# Binding a helical face of ribonuclease VapC

A protein surface that mixes exposed aliphatic side chains with charged ones poses a double problem. A binder has to cover the nonpolar carbon while giving nearby charges a partner or leaving them in water. This site on ribonuclease VapC from Nitrosomonadales is such a surface, mostly helical, with leucine, isoleucine and alanine set among arginine, lysine, glutamate and glutamine.

The target sequence is: MLLIDTDIIIDAGRGDVQAKEFLGQVAAQHILAISTITRLELLAGCRNLREWNLTQIAVRQFTELELTTEISRIAVTLFEHYRLSHGIALADGLIAATALSNGIPLVSKNQRHFRFIENLNLLPYPPTP

The starting minibinder, 63 residues long, is: QDFSGYSDDEKFFLNRASLMKAVGDVEDPEVIKDMKELIRVQFGIDDEEEVEKLLEIVLEFLQ

Predicted structure:
């Protein structure tokens, strides 16, 4: 199972060929997951009910990992460690906490947003050969 | 951009359908069910025969 960050899904949803090809390649070998935070971020970008409904249908292709009490506690710990030192964003903290709590790798375009987080299995994007 | 000649509404739909086709297995009945729902939302049609014809057109276009 791989946790896919919001940025890759936004790029694919805008027609980015690299993002779509990546998601298709990894979907053949892995269960692709998103955080509930990712679904909310995608919905927040919708301008009307049609876009909202199309987006809700499209995100069903991913396994959604819901926020839990454990995820909340991990996210608070990540903020305490990294907010002042690295400026960790709220959404990034919750997404990283989701990966840590579920014991799964995270894939993100924004490597520098996550690479400082201890014990996070951050996979490269674009993937290395 | 694959869809430069289309309206913003058409691009939004086609990019969502393309994402579903890229991530989903089009041989999976559940993926096909969801793609038909996407078509019903976009075109406002409920007739199953029309939805199935449109699905074939969309899948061919996205190849």

All structures and outcomes here come from computation, and none has been measured. Each variant is made from the best design so far, the parent, and judged against it. Substitutions are always in the binder.

## Helix 1 and the target's Arg50 and Gly13

After Asp9→Pro, Phe12→Leu and Asp34→Ser, the binder is predicted to hold the target far more loosely than the parent does, and in a different orientation. Asp9 in helix 1 gives up its salt bridge to target Arg50, and the proline lies against target Glu51 and Leu54, formerly covered by Phe12. Leu12 ends up at target Ile9, Ala12, Gly13 and Ala58, with a backbone hydrogen bond to Gln61. In helix 2, Ser34 keeps none of the aspartate's links to target Arg60 and Gln61. Losing both carboxylates may free the binder to slip out of register.

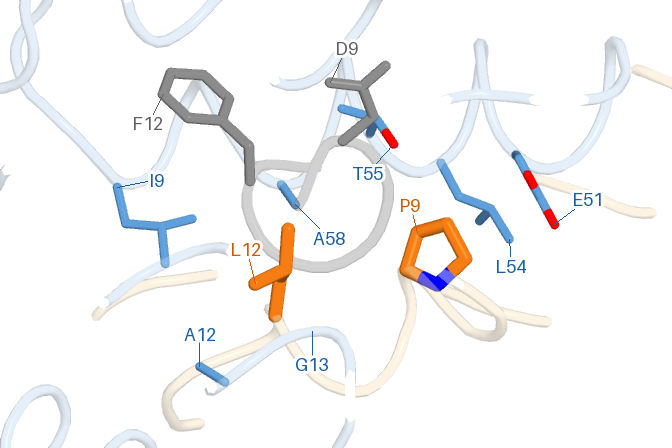
Phe12→Leu and Asp9→Pro near target Gly13, Glu51, Leu54 and Ala58, with the old binder laid onto the new pose, old side chains in gray, new ones in orange and target residues in blue. In every panel, a dashed line is a polar contact in that particular model; the text follows the consensus of the predictions, so the two can differ.

Asp9→Ala with Asn15→Tyr greatly weakens predicted affinity. Alanine cannot pair with target Arg50 as the aspartate does, and tyrosine puts a large ring where the small Asn15 rests on target Gly13. The variant has no reliable placement on the target, so lost charge pairing and crowding are inferences from the parent's structure.

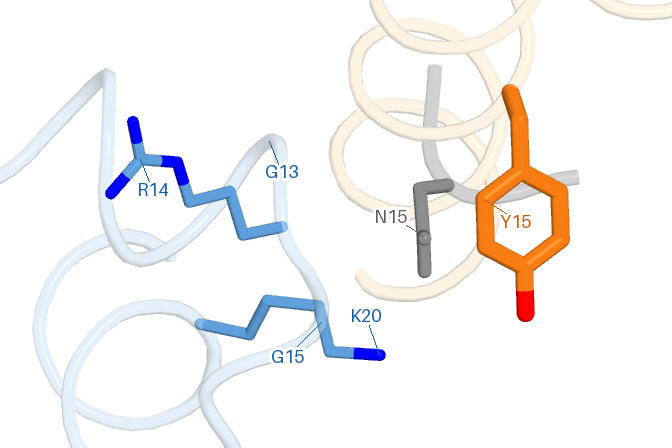
Asn15→Tyr beside target Gly13, Arg14, Gly15 and Lys20, with the variant superimposed on the parent's pose.

## The patch around target Leu54, Ile57 and Ala58

If Glu37→Lys and Leu38→Tyr are built into helix 2, the target is expected to find the binder a far looser partner. In the parent, Glu37 lies along target Ile57 and pairs with Arg60, while binder Leu38 covers target Leu54 and Ile57. No dependable complex emerges, but lysine would face a like charge, and tyrosine may be too large for the leucine's place.

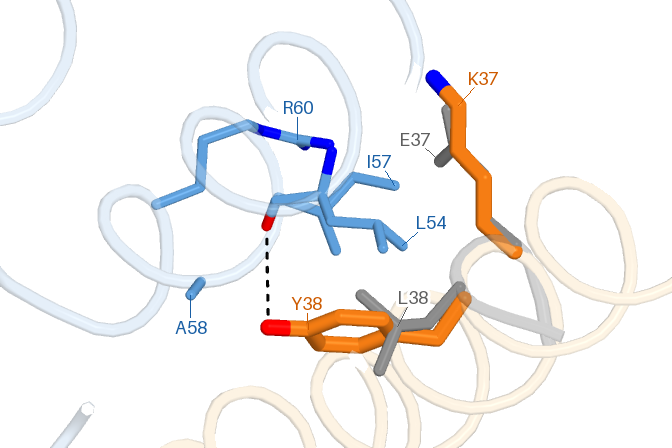
Leu38→Tyr and Glu37→Lys with target Leu54, Ile57, Ala58 and Arg60.

For the variant with Ser18→Met, Met20→Leu and Leu38→Met, predicted binding deteriorates sharply. Methionine cannot replace the hydrogen bond from Ser18 to target Lys20. The other substitutions stay hydrophobic but reshape the surface that Met20 offers to target Ile57, Ala58 and Gln61, and Leu38 to target Leu54 and Ile57. The new contacts are uncertain, and either kind of change could be responsible.

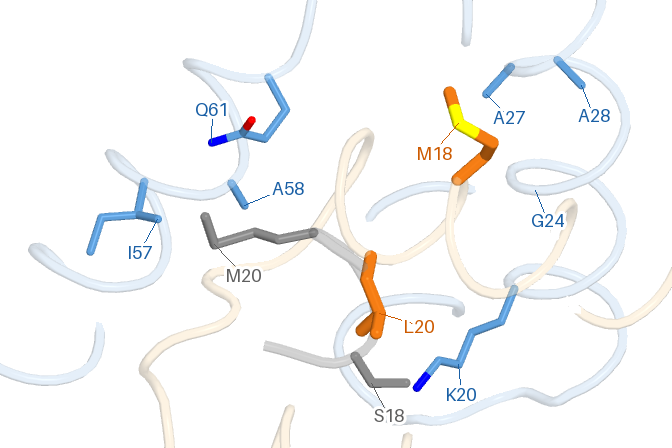
Met20→Leu and Ser18→Met near target Lys20, Ile57, Ala58 and Gln61.

There is reason to expect that Asp9→Trp with Phe12→His makes binding much weaker. The acidic partner of target Arg50 becomes a bulky neutral ring, and the phenyl group over target Glu51 and Leu54 becomes a smaller, more polar imidazole. The model settles on no clear arrangement, plausibly because charge pairing and nonpolar cover suffer together.

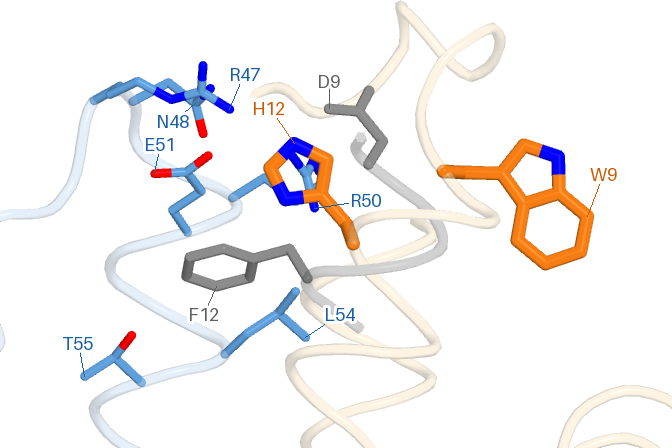
Phe12→His and Asp9→Trp near target Arg50, Glu51 and Leu54, overlaid on the parent's pose.

What Phe12→Leu, Met20→Arg and Val41→Phe do to computed binding is reduce it severely. The side chain over target Glu51 and Leu54 shrinks, a charge arrives where methionine meets target Ile57 and Ala58, and a ring replaces the compact valine against target Asn53 and Leu54. Burying arginine could be costly, but there is no trustworthy structure in which to check this.

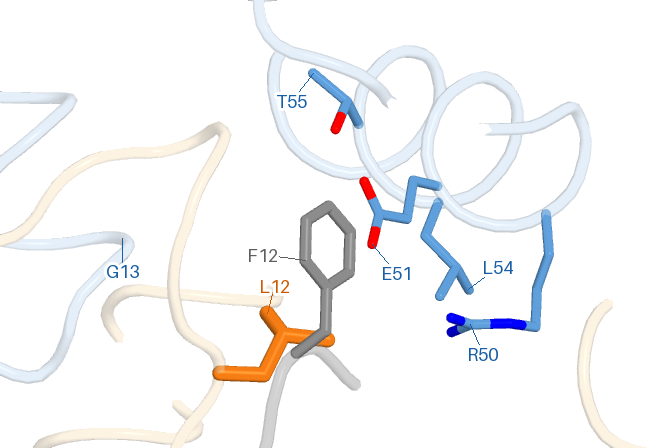
Phe12→Leu near target Glu51, Leu54 and Thr55, overlaid on the parent's pose.

After Asp9→Ser, Glu37→Phe and Gln42→Leu, the modelled grip on the target is far looser than the parent's. Asp9 and Gln42 both engage target Arg50 in the parent, and binder Glu37 pairs with target Arg60. The variant's position is unresolved, but the result suggests that extra hydrophobic surface is a poor exchange for the arginines' polar partners.

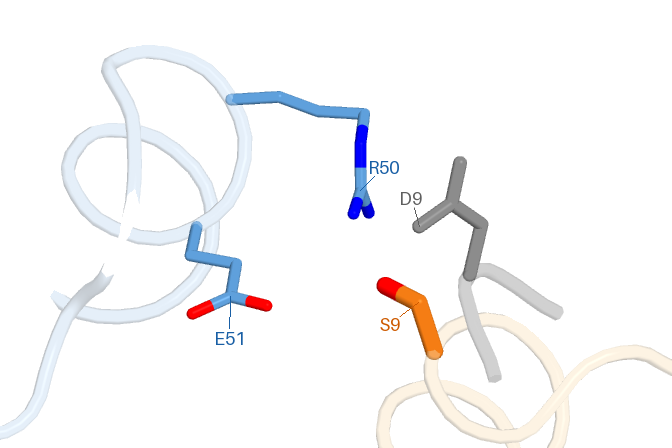
Asp9→Ser beside target Arg50 and Glu51, overlaid on the parent's pose.

Together, Gln1→Thr, Met20→Lys and Leu38→Glu weaken predicted affinity drastically, leaving no well-defined complex. Gln1 only grazes target Gly15, whereas binder Met20 and Leu38 between them cover target Leu54, Ile57 and Ala58. The likelier cause is therefore the pair of charges, which would have to shed water to lie on this nonpolar patch.

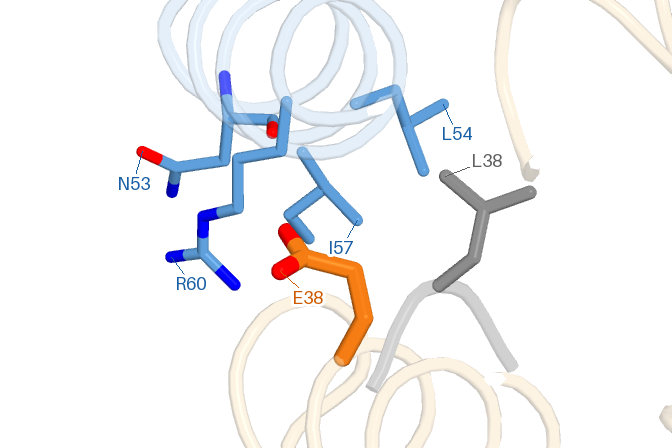
Leu38→Glu near target Asn53, Leu54, Ile57 and Arg60, overlaid on the parent's pose.

If Asp8→Glu, Arg16→Leu and Val26→Thr are introduced, the target is predicted to find the binder a tighter partner. Arg16, in helix 1, touches target Ala58 and hydrogen bonds to Thr55 and the Gly13 backbone. Leu16 gives up those bonds and nestles against target Leu54 and Ala58, which may pay because leucine is much easier to take out of water. Glu8, previously without a steady partner, just brushes target Arg47, and binder position 26 makes no lasting contact either way. That points to Leu16, although no variant isolates it.

Elsewhere, binder Ala22, Asp34 and Val41 gain packing against target Lys20, Arg60 and Ile57, respectively. Binder Met20 loses target Ile57, and binder Val23 loses target Gln61 and Phe62. All three substitutions are carried forward in the new parent.

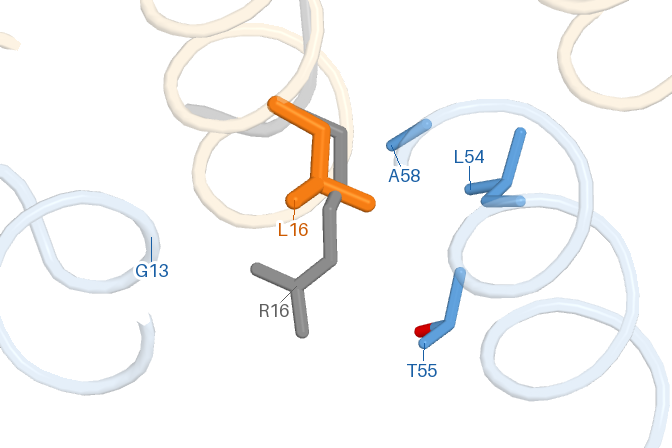
Arg16→Leu among target Gly13, Leu54, Thr55 and Ala58.

## The basic rim of target Arg14, Lys20, Arg50 and Arg60

For the Asn15→Tyr and Glu30→Lys variant, binding is expected to deteriorate greatly. In this parent Asn15 leans on target Arg14, while binder Glu30 has no stable partner. The variant cannot be placed with confidence. Tyrosine may again be too bulky, though the charge reversal could also make the binder less attractive to this basic rim.

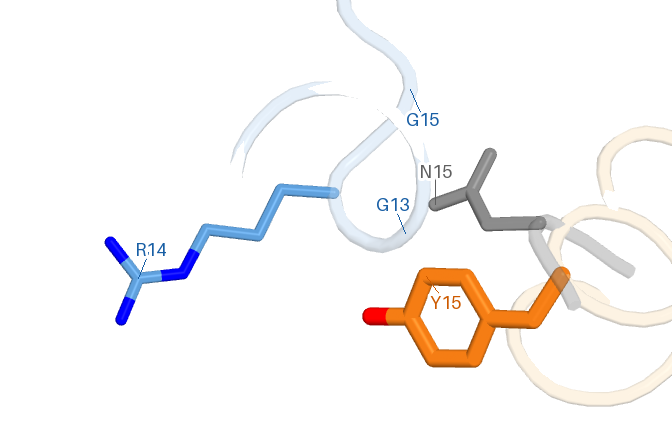
Asn15→Tyr beside target Gly13, Arg14 and Gly15, overlaid on the parent's pose.

There is reason to expect much weaker binding from Gln1→Met, Glu37→Asp and Gln42→Arg. In the parent, Gln1 skims target Lys20, and Gln42 now only skims target Arg50 and Leu54. The new geometry is uncertain, but Arg42 would bring positive charge toward target Arg50, and the shorter Asp37 may be unable both to lie on target Ile57 and to reach Arg60 as glutamate does.

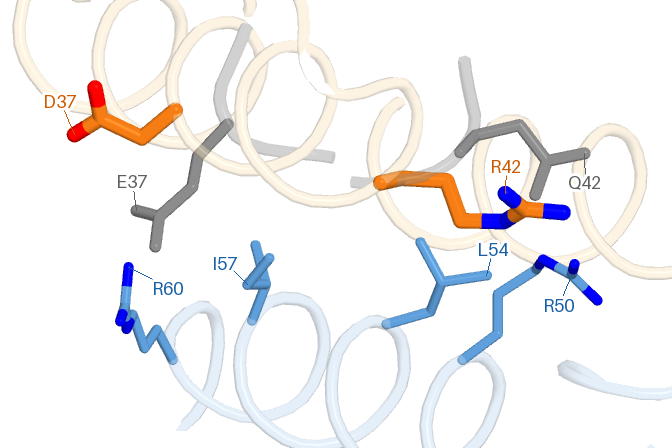
Gln42→Arg and Glu37→Asp with target Arg50, Leu54, Ile57 and Arg60, overlaid on the parent's pose.

What Leu16→Tyr, Leu19→Gln and Asp34→Trp do to predicted binding is cut it sharply, with no convincing docking. Tyrosine may overfill the leucine's seat on target Leu54 and Ala58. Glutamine adds polarity where Leu19 lightly touches target Ala12, Gly13, Lys20 and Leu23, and tryptophan removes the carboxylate that engages target Arg60 and Gln61.

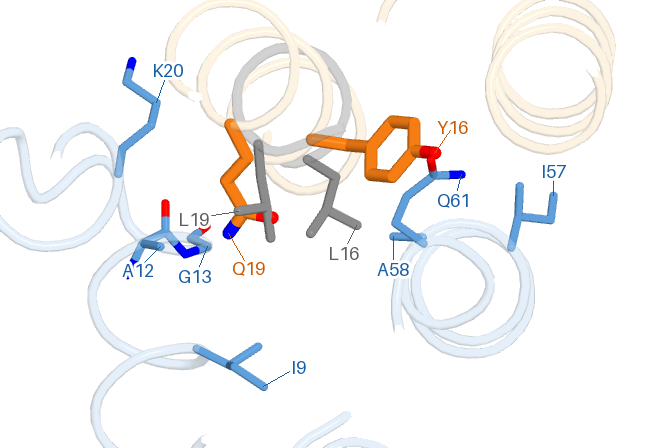
Leu16→Tyr and Leu19→Gln near target Ala12, Gly13, Lys20 and Ala58, overlaid on the parent's pose.

After Phe13→Leu and Ala22→Gly, the binder is computed to hold on far more loosely than the parent. Both substitutions trim helix 1, where Phe13 meets target Leu54 and Ala22 meets target Lys20. Glycine also tends to destabilize helices. Thinner packing and a floppier helix are plausible causes, though no reliable bound structure confirms either.

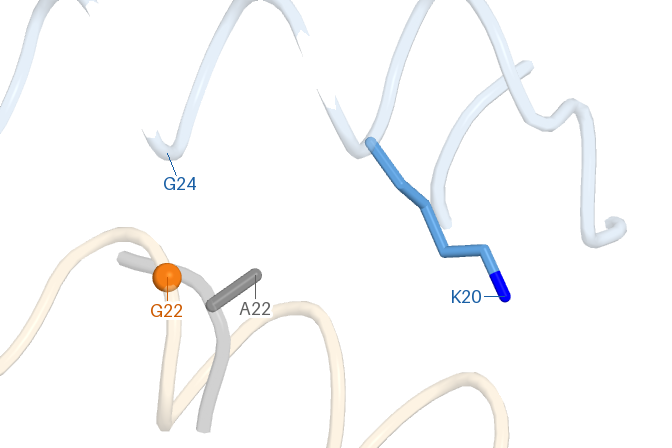
Ala22→Gly opposite target Lys20 and Gly24.

The combination of Met20→Val, Val23→Gln and Asp34→Tyr greatly lowers modelled affinity and leaves the binding mode undetermined. Valine probably lacks methionine's reach to target Ala58 and Gln61, and Gln23 puts an amide where valine touches target Leu23. Tyrosine, like tryptophan before it, cannot keep the salt bridge to target Arg60.

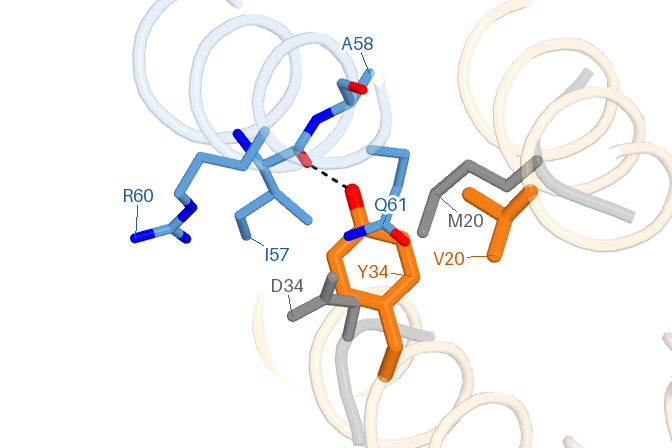
Asp34→Tyr and Met20→Val with target Ile57, Ala58, Arg60 and Gln61.

## The flanks of target Leu54

If Phe12→Leu and Val41→Ser are engineered in, the target is expected to find the binder a looser partner, though the loss is milder than the earlier ones. Leu12 keeps the phenylalanine's contacts with target Glu51 and Leu54, but Ser41 scarcely reaches target Asn53, Leu54 and Ile57, which valine covers. Binder Phe13 comes off target Leu54, and binder Asp34 loses its packing against target Arg60. Binder Asn15 shifts from target Arg14 to Gly15, and binder Leu19 gains target Ala12. Poorer enclosure of target Leu54 is a reasonable reading of the loss.

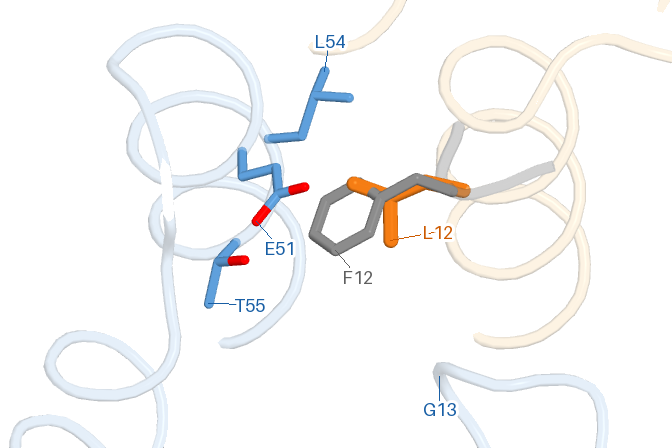
Phe12→Leu with target Gly13, Glu51, Leu54 and Thr55.

For the variant with Phe12→Val, Asp34→Glu and Val41→Phe, predicted binding falls steeply. Val12 makes only glancing contact with target Arg47, Glu51 and Leu54. Glu34 keeps the salt bridge to target Arg60, but loses the packing there and the hydrogen bond to target Gln61. Phe41 stays on target Asn53 and Leu54 while trading Ile57 for Arg50. Binder Phe13, Asn15 and Ala22 lose their packing on target Leu54, Arg14 and Lys20, respectively, which suggests that the redistributed bulk unsettles helix 1.

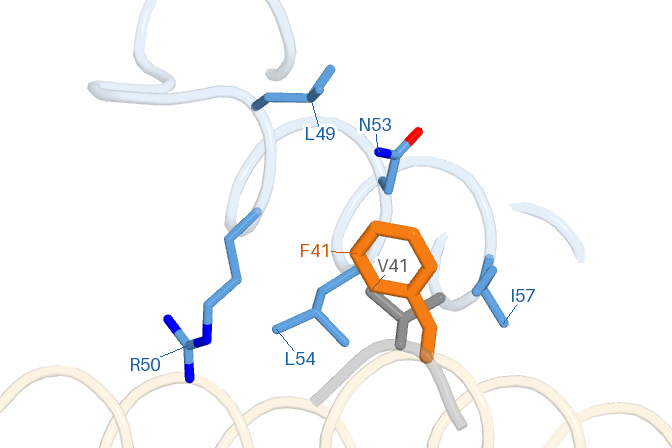
Val41→Phe near target Arg50, Asn53, Leu54 and Ile57.

## The binder loop beside target Gln61

There is reason to expect that Gly24→Ser with Val31→Phe makes binding stronger. Gly24, in the loop after helix 1, only brushes target Gln61, whereas serine forms a hydrogen bond to it. Phe31 in helix 2 touches the same glutamine as lightly as valine does. Binder Leu19 also gains packing on target Ala12, and binder Val23 on target Leu32 and Gln61. The new hydrogen bond may steady this edge of the interface, although a contribution from Phe31 cannot be excluded. Both substitutions are kept.

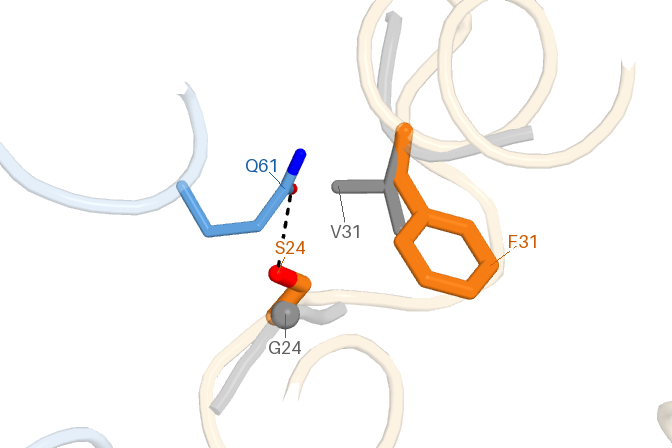
Gly24→Ser and Val31→Phe beside target Gln61.

## The interface as a whole

The best design overall carries Asp8→Glu, Arg16→Leu, Gly24→Ser, Val26→Thr and Val31→Phe. It is predicted to bind better than the starting design, and its interface is modelled with confidence.

Its sequence is: QDFSGYSEDEKFFLNLASLMKAVSDTEDPEFIKDMKELIRVQFGIDDEEEVEKLLEIVLEFLQ

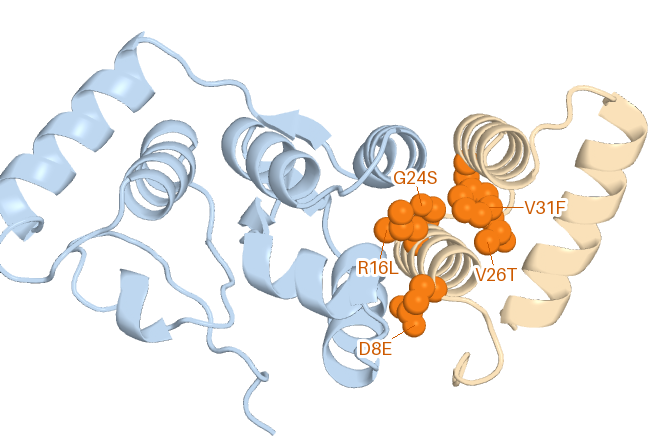
The whole final complex, with the target in pale blue, the binder in pale orange and side chains that differ from the start as orange spheres.

The predictions favor a closely fitted hydrophobic cover for target Leu54, Ile57 and Ala58. The binder supplies it with aromatic rings at 12 and 13, leucines at 16 and 38, a long methionine at 20 and a compact valine at 41. Binder Leu19, Ala22 and Val23 extend the packing toward target Ala12, Lys20, Leu23 and Leu32.

Around that center, they favor acids facing the arginines: binder Asp9 for target Arg50, and binder Asp34 and Glu37 for target Arg60. Length seems to matter too, since variants that swap aspartate and glutamate at 34 or 37 fare poorly. Small polar side chains suit the edges, where binder Asn15, Ser18 and Ser24 hydrogen bond to the target's Arg14 backbone, Lys20 and Gln61, respectively.

The predictions disfavor removing those acids, putting charge at binder positions 16, 20 or 38, shrinking the phenylalanines at 12 and 13, and placing aromatic rings at 15, 16, 34, 38 or 41. Because every variant combines substitutions, each of these preferences is an inference from the overall pattern.